# Minibinder variants against a small CPxCG-related zinc finger protein

Target, small CPxCG-related zinc finger protein: MTTCAECGDDFDVSDAREEYRAEWGAAGEEGEYDELYEGGLCGSCALSQTESNLNLGRALMMVNGDEDYDQEHVDRYL

Starting binder: PTMLQMKVKQALKIVAKLQKNPKVSDENRKELNMLQDKFGRLFKLAAMPSEKTKAKFVKTLKSLLEIAESVDDKMLIKDTEELINN

In silico complex, binder last:
Amino acid sequence: MTTCAECGDDFDVSDAREEYRAEWGAAGEEGEYDELYEGGLCGSCALSQTESNLNLGRALMMVNGDEDYDQEHVDRYL
Amino acid sequence: PTMLQMKVKQALKIVAKLQKNPKVSDENRKELNMLQDKFGRLFKLAAMPSEKTKAKFVKTLKSLLEIAESVDDKMLIKDTEELINN
Repeated sequence: MTTCAECGDDFDVSDAREEYRAEWGAAGEEGEYDELYEGGLCGSCALSQTESNLNLGRALMMVNGDEDYDQEHVDRYL
Repeated sequence: PTMLQMKVKQALKIVAKLQKNPKVSDENRKELNMLQDKFGRLFKLAAMPSEKTKAKFVKTLKSLLEIAESVDDKMLIKDTEELINN
């Protein structure tokens, strides 16, 4: 049992890894949860953090001019 | 933004271009989504650069390079290699 650094809940790292892998692991890197979060976040928080990072990347693409600009999105994530 | 953050923004430009390339396989489209996530995370970390962050950036760029090579986009290959080596 490990304590999640974000929400403070106790969780099983194996369960978190499988929950994350069900959403993202099929994209070709089985160790993605371990690489990004090193067993420090429960599955729910890890998925939420990945979504946040994706939205930041998209906001940066908008500022770069590589995606259609959405001011609400940029304000939320930048 | 730091110099490393500016490099991360350049890497995201390459991701965006590959996401628009119709020759990218379905598997590599999923990988591009994952790289968008990794570069988003790296942008946050790059606000306070470390050797660990720089190493993760280079590793992530090598994954991006493989995708550029898979579609033989010589400009994006060159751009990605320059980010890796500088």

All structures and outcomes here were computed, so each verdict reflects a predicted interface rather than a measured affinity.

1. The first mutation, with the starting binder as incumbent, was phenylalanine 43 to methionine in helix 2, where the ring lay against the target's Leu56 and Leu60. In predicted binding, the variant was severely impaired. No reliable complex emerged, perhaps because a flexible chain covered the leucines less well than a broad, rigid ring.

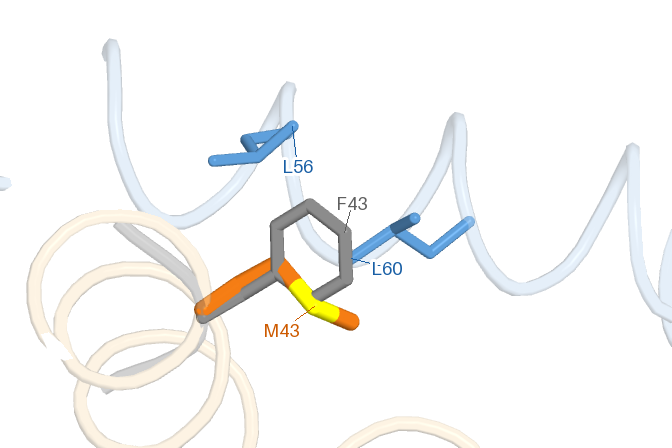
Phenylalanine 43 to methionine, overlaid on the earlier pose, with the old side chain gray, the new one orange and target Leu56 and Leu60 blue. Dashes in these pictures mark polar contacts in a single prediction; the text counts only contacts that most of the models share.

2. Lysine 44 to isoleucine replaced a helix 2 residue that hydrogen-bonded to target Gln49 and Asn53 and leaned on Leu56. Predicted affinity was badly compromised. The binder could not be placed with confidence, plausibly because isoleucine lacks both the reach and the amino group for those bonds.

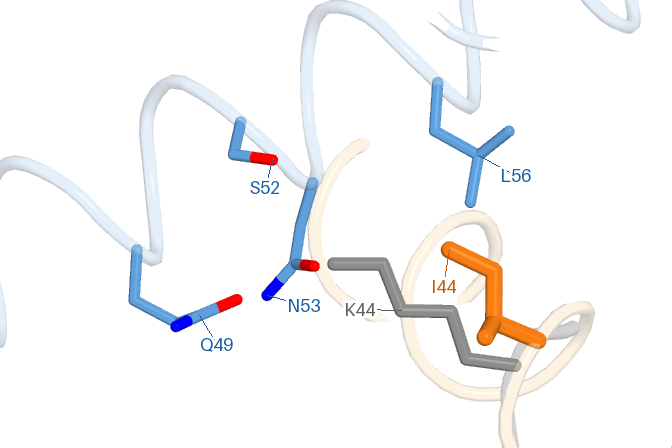
Lysine 44 to isoleucine, overlaid on the earlier pose, with target Gln49, Asn53 and Leu56.

3. Arginine 41 to aspartate altered a helix 2 residue that touched target Leu36 and Asn53 and hydrogen-bonded to the Leu36 backbone. This was predicted to make the binder far less potent than the incumbent. No convincing arrangement remained, probably because a short carboxylate cannot donate a hydrogen bond to a backbone carbonyl.

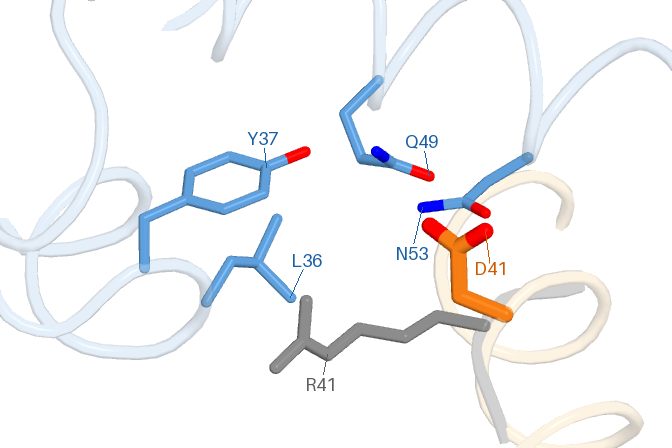
Arginine 41 to aspartate, overlaid on the earlier pose, with target Leu36 and Asn53.

4. Next came methionine 34 to tyrosine, where helix 2 rested on target Trp24 and Glu32. Relative to the incumbent, computed binding deteriorated. The docking became uncertain, and the stiff ring may have fitted poorly where methionine could bend.

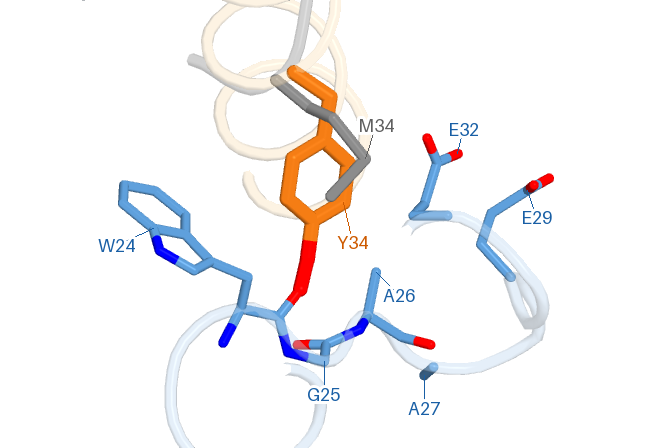
Methionine 34 to tyrosine beside target Trp24, Glu29 and Glu32.

5. Glutamine 19 to leucine changed a helix 1 residue that only grazed target Met61 and Glu67. The variant was predicted to engage the target far less strongly than the incumbent. It gave no dependable pose, a larger effect than such light contacts could explain.

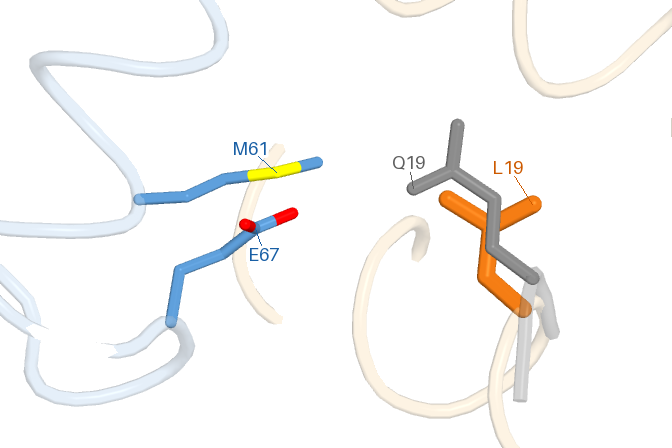
Glutamine 19 to leucine near target Met61 and Glu67.

6. Glutamine 19 to tyrosine put a ring at the same site, at the fringe of target Met61 and Glu67. In modelled binding, this variant was impaired. The placement was again unresolved. The site may prefer a flexible polar residue, though the contacts offered little evidence.

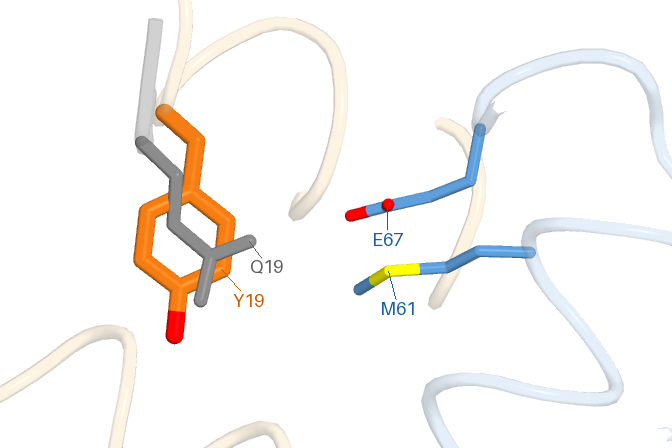
Glutamine 19 to tyrosine near target Met61 and Glu67.

7. Lysine 9 to methionine replaced a helix 1 residue that lay on target Leu60 and made a backbone hydrogen bond with Asn64. Predicted affinity improved, and the variant became the incumbent. Met9 kept both contacts and added target Val63, although binder Asp37 lost its hydrogen bond to target Asn53. An uncharged side chain probably suited this hydrophobic patch better.

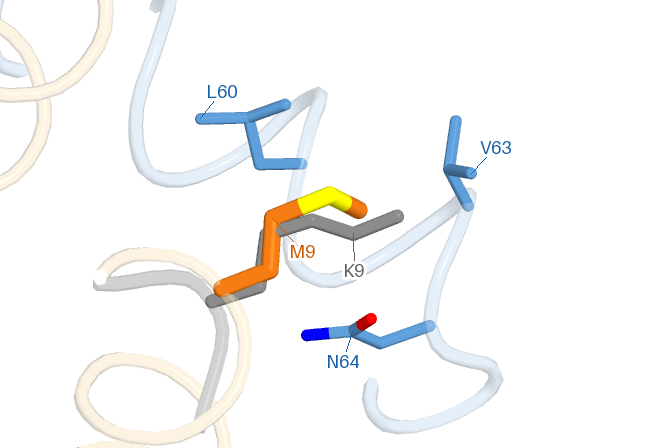
Lysine 9 to methionine with target Leu60, Val63 and Asn64.

8. Lysine 38 to asparagine, on the Met9 background, changed a helix 2 residue that formed salt bridges with target Glu32 and Glu35 and lay across Leu36. The mutation was expected to leave a far weaker binder than the incumbent. No trustworthy complex formed, perhaps because asparagine supplied neither charge for the glutamates nor a hydrophobic surface for Leu36.

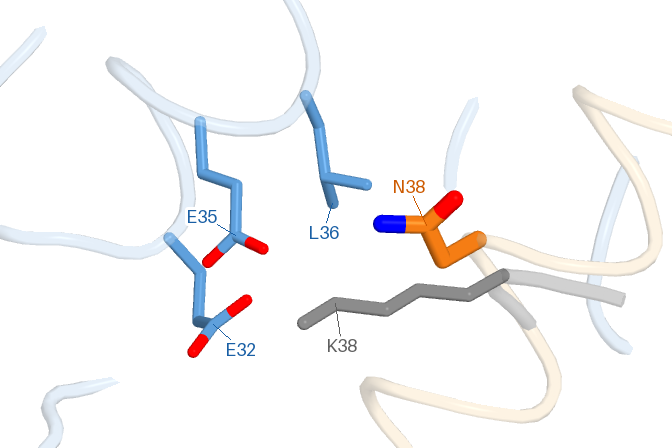
Lysine 38 to asparagine with target Glu32, Glu35 and Leu36.

9. Lysine 30 to valine shortened a helix 2 side chain that touched target Ala27. Predicted binding stayed about level with the incumbent, which was retained. Val30 made no consistent contact with the target, suggesting that the old one contributed little.

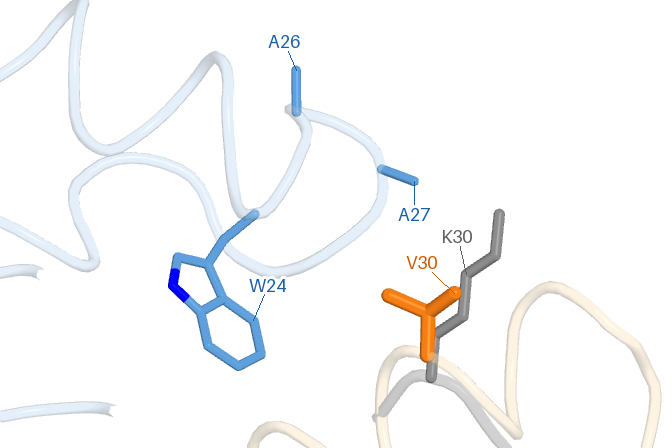
Lysine 30 to valine near target Trp24, Ala26 and Ala27.

10. Glutamine 19 to leucine recurred, now alongside Met9, at the site skimming target Met61 and Glu67. As modelled, the variant engaged the target less strongly than the incumbent. Leu19 brushed only Met61. Losing a polar neighbour for Glu67 may have mattered, but that contact had been faint.

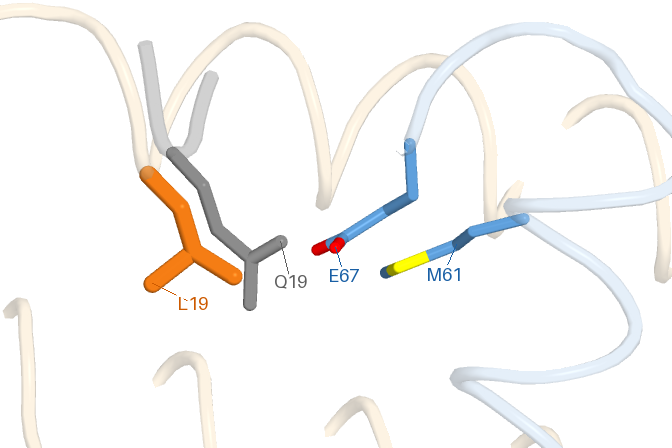
Glutamine 19 to leucine beside target Met61 and Glu67.

11. Glycine 40 to asparagine added a side chain where helix 2 lightly met target Asn53, Leu56 and Gly57. Binding, as predicted, was severely impaired. There was no credible pose, probably because the binder and target helices passed too closely to admit asparagine.

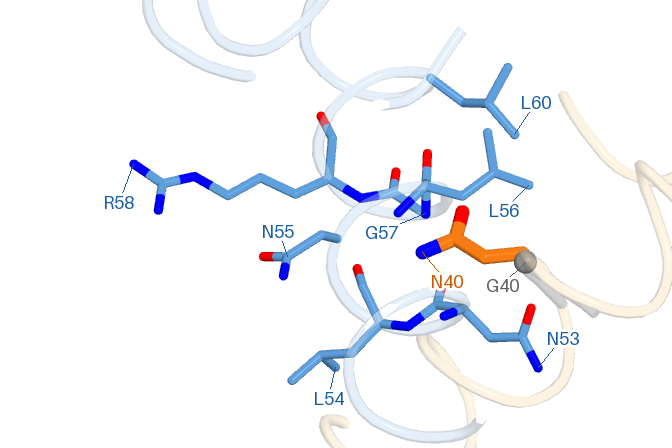
Glycine 40 to asparagine, overlaid on the earlier pose, with target Asn53, Leu56 and Gly57.

12. Asparagine 33 to arginine lengthened a helix 2 residue that scarcely reached target Trp24 and Leu54. Computed affinity improved, and Arg33 joined Met9 in the incumbent. The arginine settled against Trp24, while binder Lys30 lost contact with target Ala27. A long cationic side chain suits an aromatic ring, which may explain the gain.

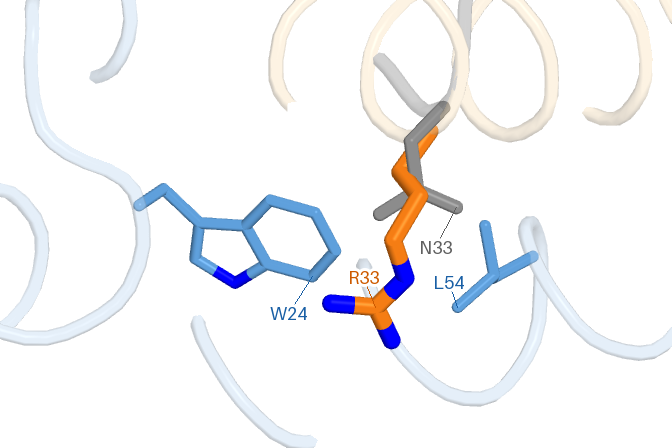
Asparagine 33 to arginine with target Trp24 and Leu54.

13. Aspartate 37 to alanine trimmed a helix 2 residue that sat against target Thr50 and Leu54. This was predicted to make the binder far more potent than the incumbent, and it was carried forward. Ala37 nestled against target Asn53 and Leu54. Removing a carboxylate that no longer hydrogen-bonded to the target probably eased the cost of burying this position, outweighing a new like-charge approach between binder Glu31 and target Glu32.

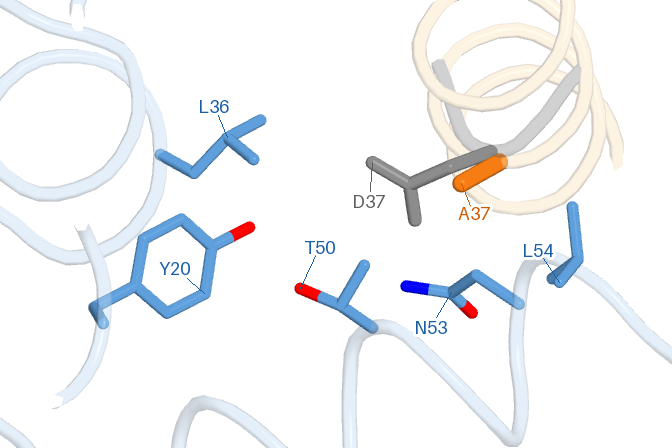
Aspartate 37 to alanine with target Thr50, Asn53 and Leu54.

14. Glycine 40 to asparagine was repeated with Met9, Arg33 and Ala37 in place, the glycine still just meeting target Asn53, Leu56 and Gly57. Against the incumbent, predicted binding deteriorated sharply. The complex was again ill defined, consistent with a lack of room that the other mutations had not relieved.

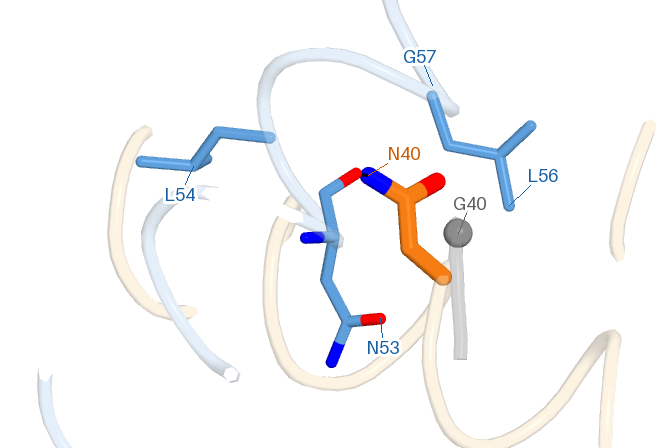
Glycine 40 to asparagine with target Asn53, Leu56 and Gly57.

15. Lysine 59 to tyrosine replaced a helix 3 residue that formed a salt bridge with target Glu35. The variant was predicted to engage the target about as strongly as the incumbent and was not kept. Tyr59 only grazed Glu35, so the bridge seemed dispensable, perhaps because binder Lys38 also paired with that glutamate.

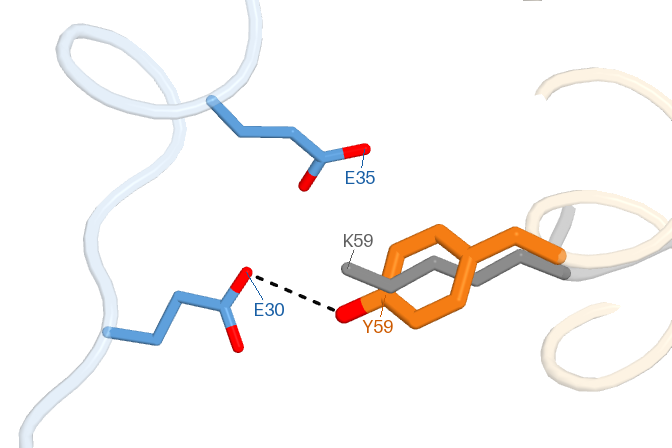
Lysine 59 to tyrosine near target Glu30 and Glu35.

16. Methionine 9 to isoleucine changed the helix 1 residue that now contacted target Leu60, Val63 and Asn64, with a backbone hydrogen bond to the last. In computed binding, the variant was essentially unchanged, so Met9 stayed. Ile9 retained only packing against Asn64. Binder Lys13 also lost its hydrogen bond to that residue's backbone, and binder Ala16 its contact with target Asp66. Shedding the original lysine's charge may therefore have mattered more than methionine's particular contacts.

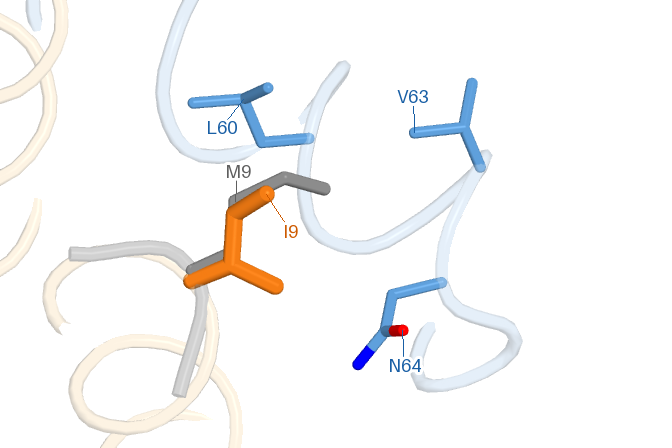
Methionine 9 to isoleucine with target Leu60, Val63 and Asn64.

17. Lysine 38 to leucine revisited the helix 2 residue that bridged target Glu32 and Glu35 and covered Leu36. Predicted affinity was about unaltered, and the incumbent stood. Leu38 kept only the Leu36 contact, but binder Lys56 took over both glutamates and binder Arg33 paired with target Glu23. Binder Glu31 no longer approached target Glu32, while binder Arg41 lost its bond to the Leu36 backbone. Hydrophobic packing and replacement salt bridges may explain why leucine was tolerated where asparagine was not, although the backgrounds differed.

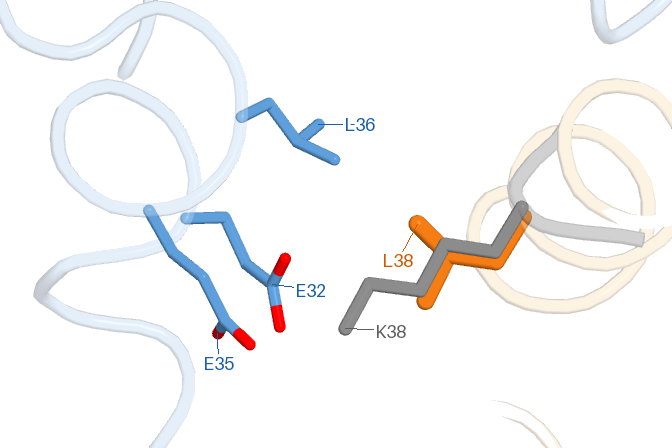
Lysine 38 to leucine with target Glu32, Glu35 and Leu36.

18. Alanine 16 to histidine enlarged a helix 1 residue lying against target Met61 and Asp66. Modelled binding remained about that of the incumbent, so Ala16 was retained. His16 kept both contacts, reached target Glu67 and hydrogen-bonded to the Asp66 backbone, while binder Lys13 gained packing against target Asn64. Binder Lys20, however, lost its own bond to the Asp66 backbone, so the changes may have cancelled.

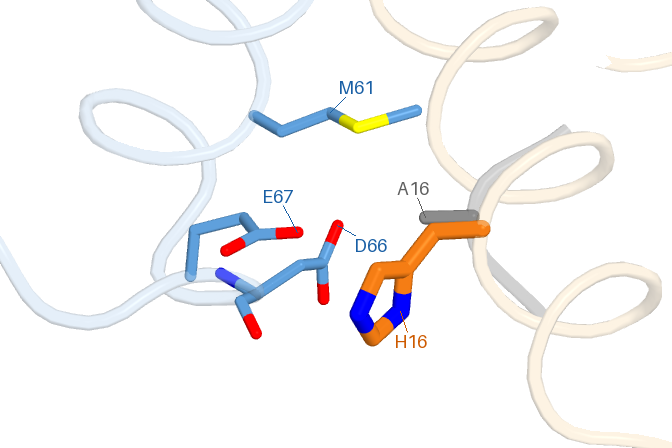
Alanine 16 to histidine with target Met61, Asp66 and Glu67.

The best design was variant 13, which combined lysine 9 to methionine, asparagine 33 to arginine and aspartate 37 to alanine. Its interface was modelled with confidence, and its predicted binding was far better than that of the starting binder.

Final binder: PTMLQMKVMQALKIVAKLQKNPKVSDENRKELRMLQAKFGRLFKLAAMPSEKTKAKFVKTLKSLLEIAESVDDKMLIKDTEELINN

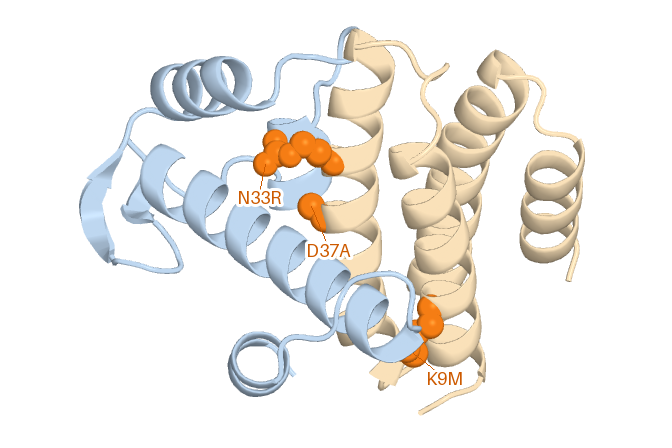
The final complex, with the target pale blue, the binder pale orange and side chains that differ from the start as orange spheres.

The predictions favored a binder whose helix 2 presented small residues to the target helix around Asn53 to Gly57: alanine rather than aspartate at binder position 37, and glycine rather than asparagine at 40. Around these, they favored an aromatic Phe43 against target Leu60, and long hydrogen-bond donors, Arg41 and Lys44, for the target's Leu36 backbone and Asn53 respectively. Target Trp24 was best served by the binder's flexible Arg33 and Met34. Binder position 38 accepted lysine or leucine, both able to cover target Leu36.

On helix 1, the predictions favored an uncharged, hydrophobic residue at position 9 and glutamine at 19. Binder Leu12 and Val15, with Gln36 from helix 2, surrounded target Met61, and binder Lys13 paired with target Asp66, but none of these was varied. Binder positions 16, 30 and 59 each tolerated the one substitution tried. The choices to avoid, as modelled, were aspartate at 37 or 41, asparagine at 38 or 40, methionine at 43, isoleucine at 44, tyrosine at 34, and leucine or tyrosine at 19.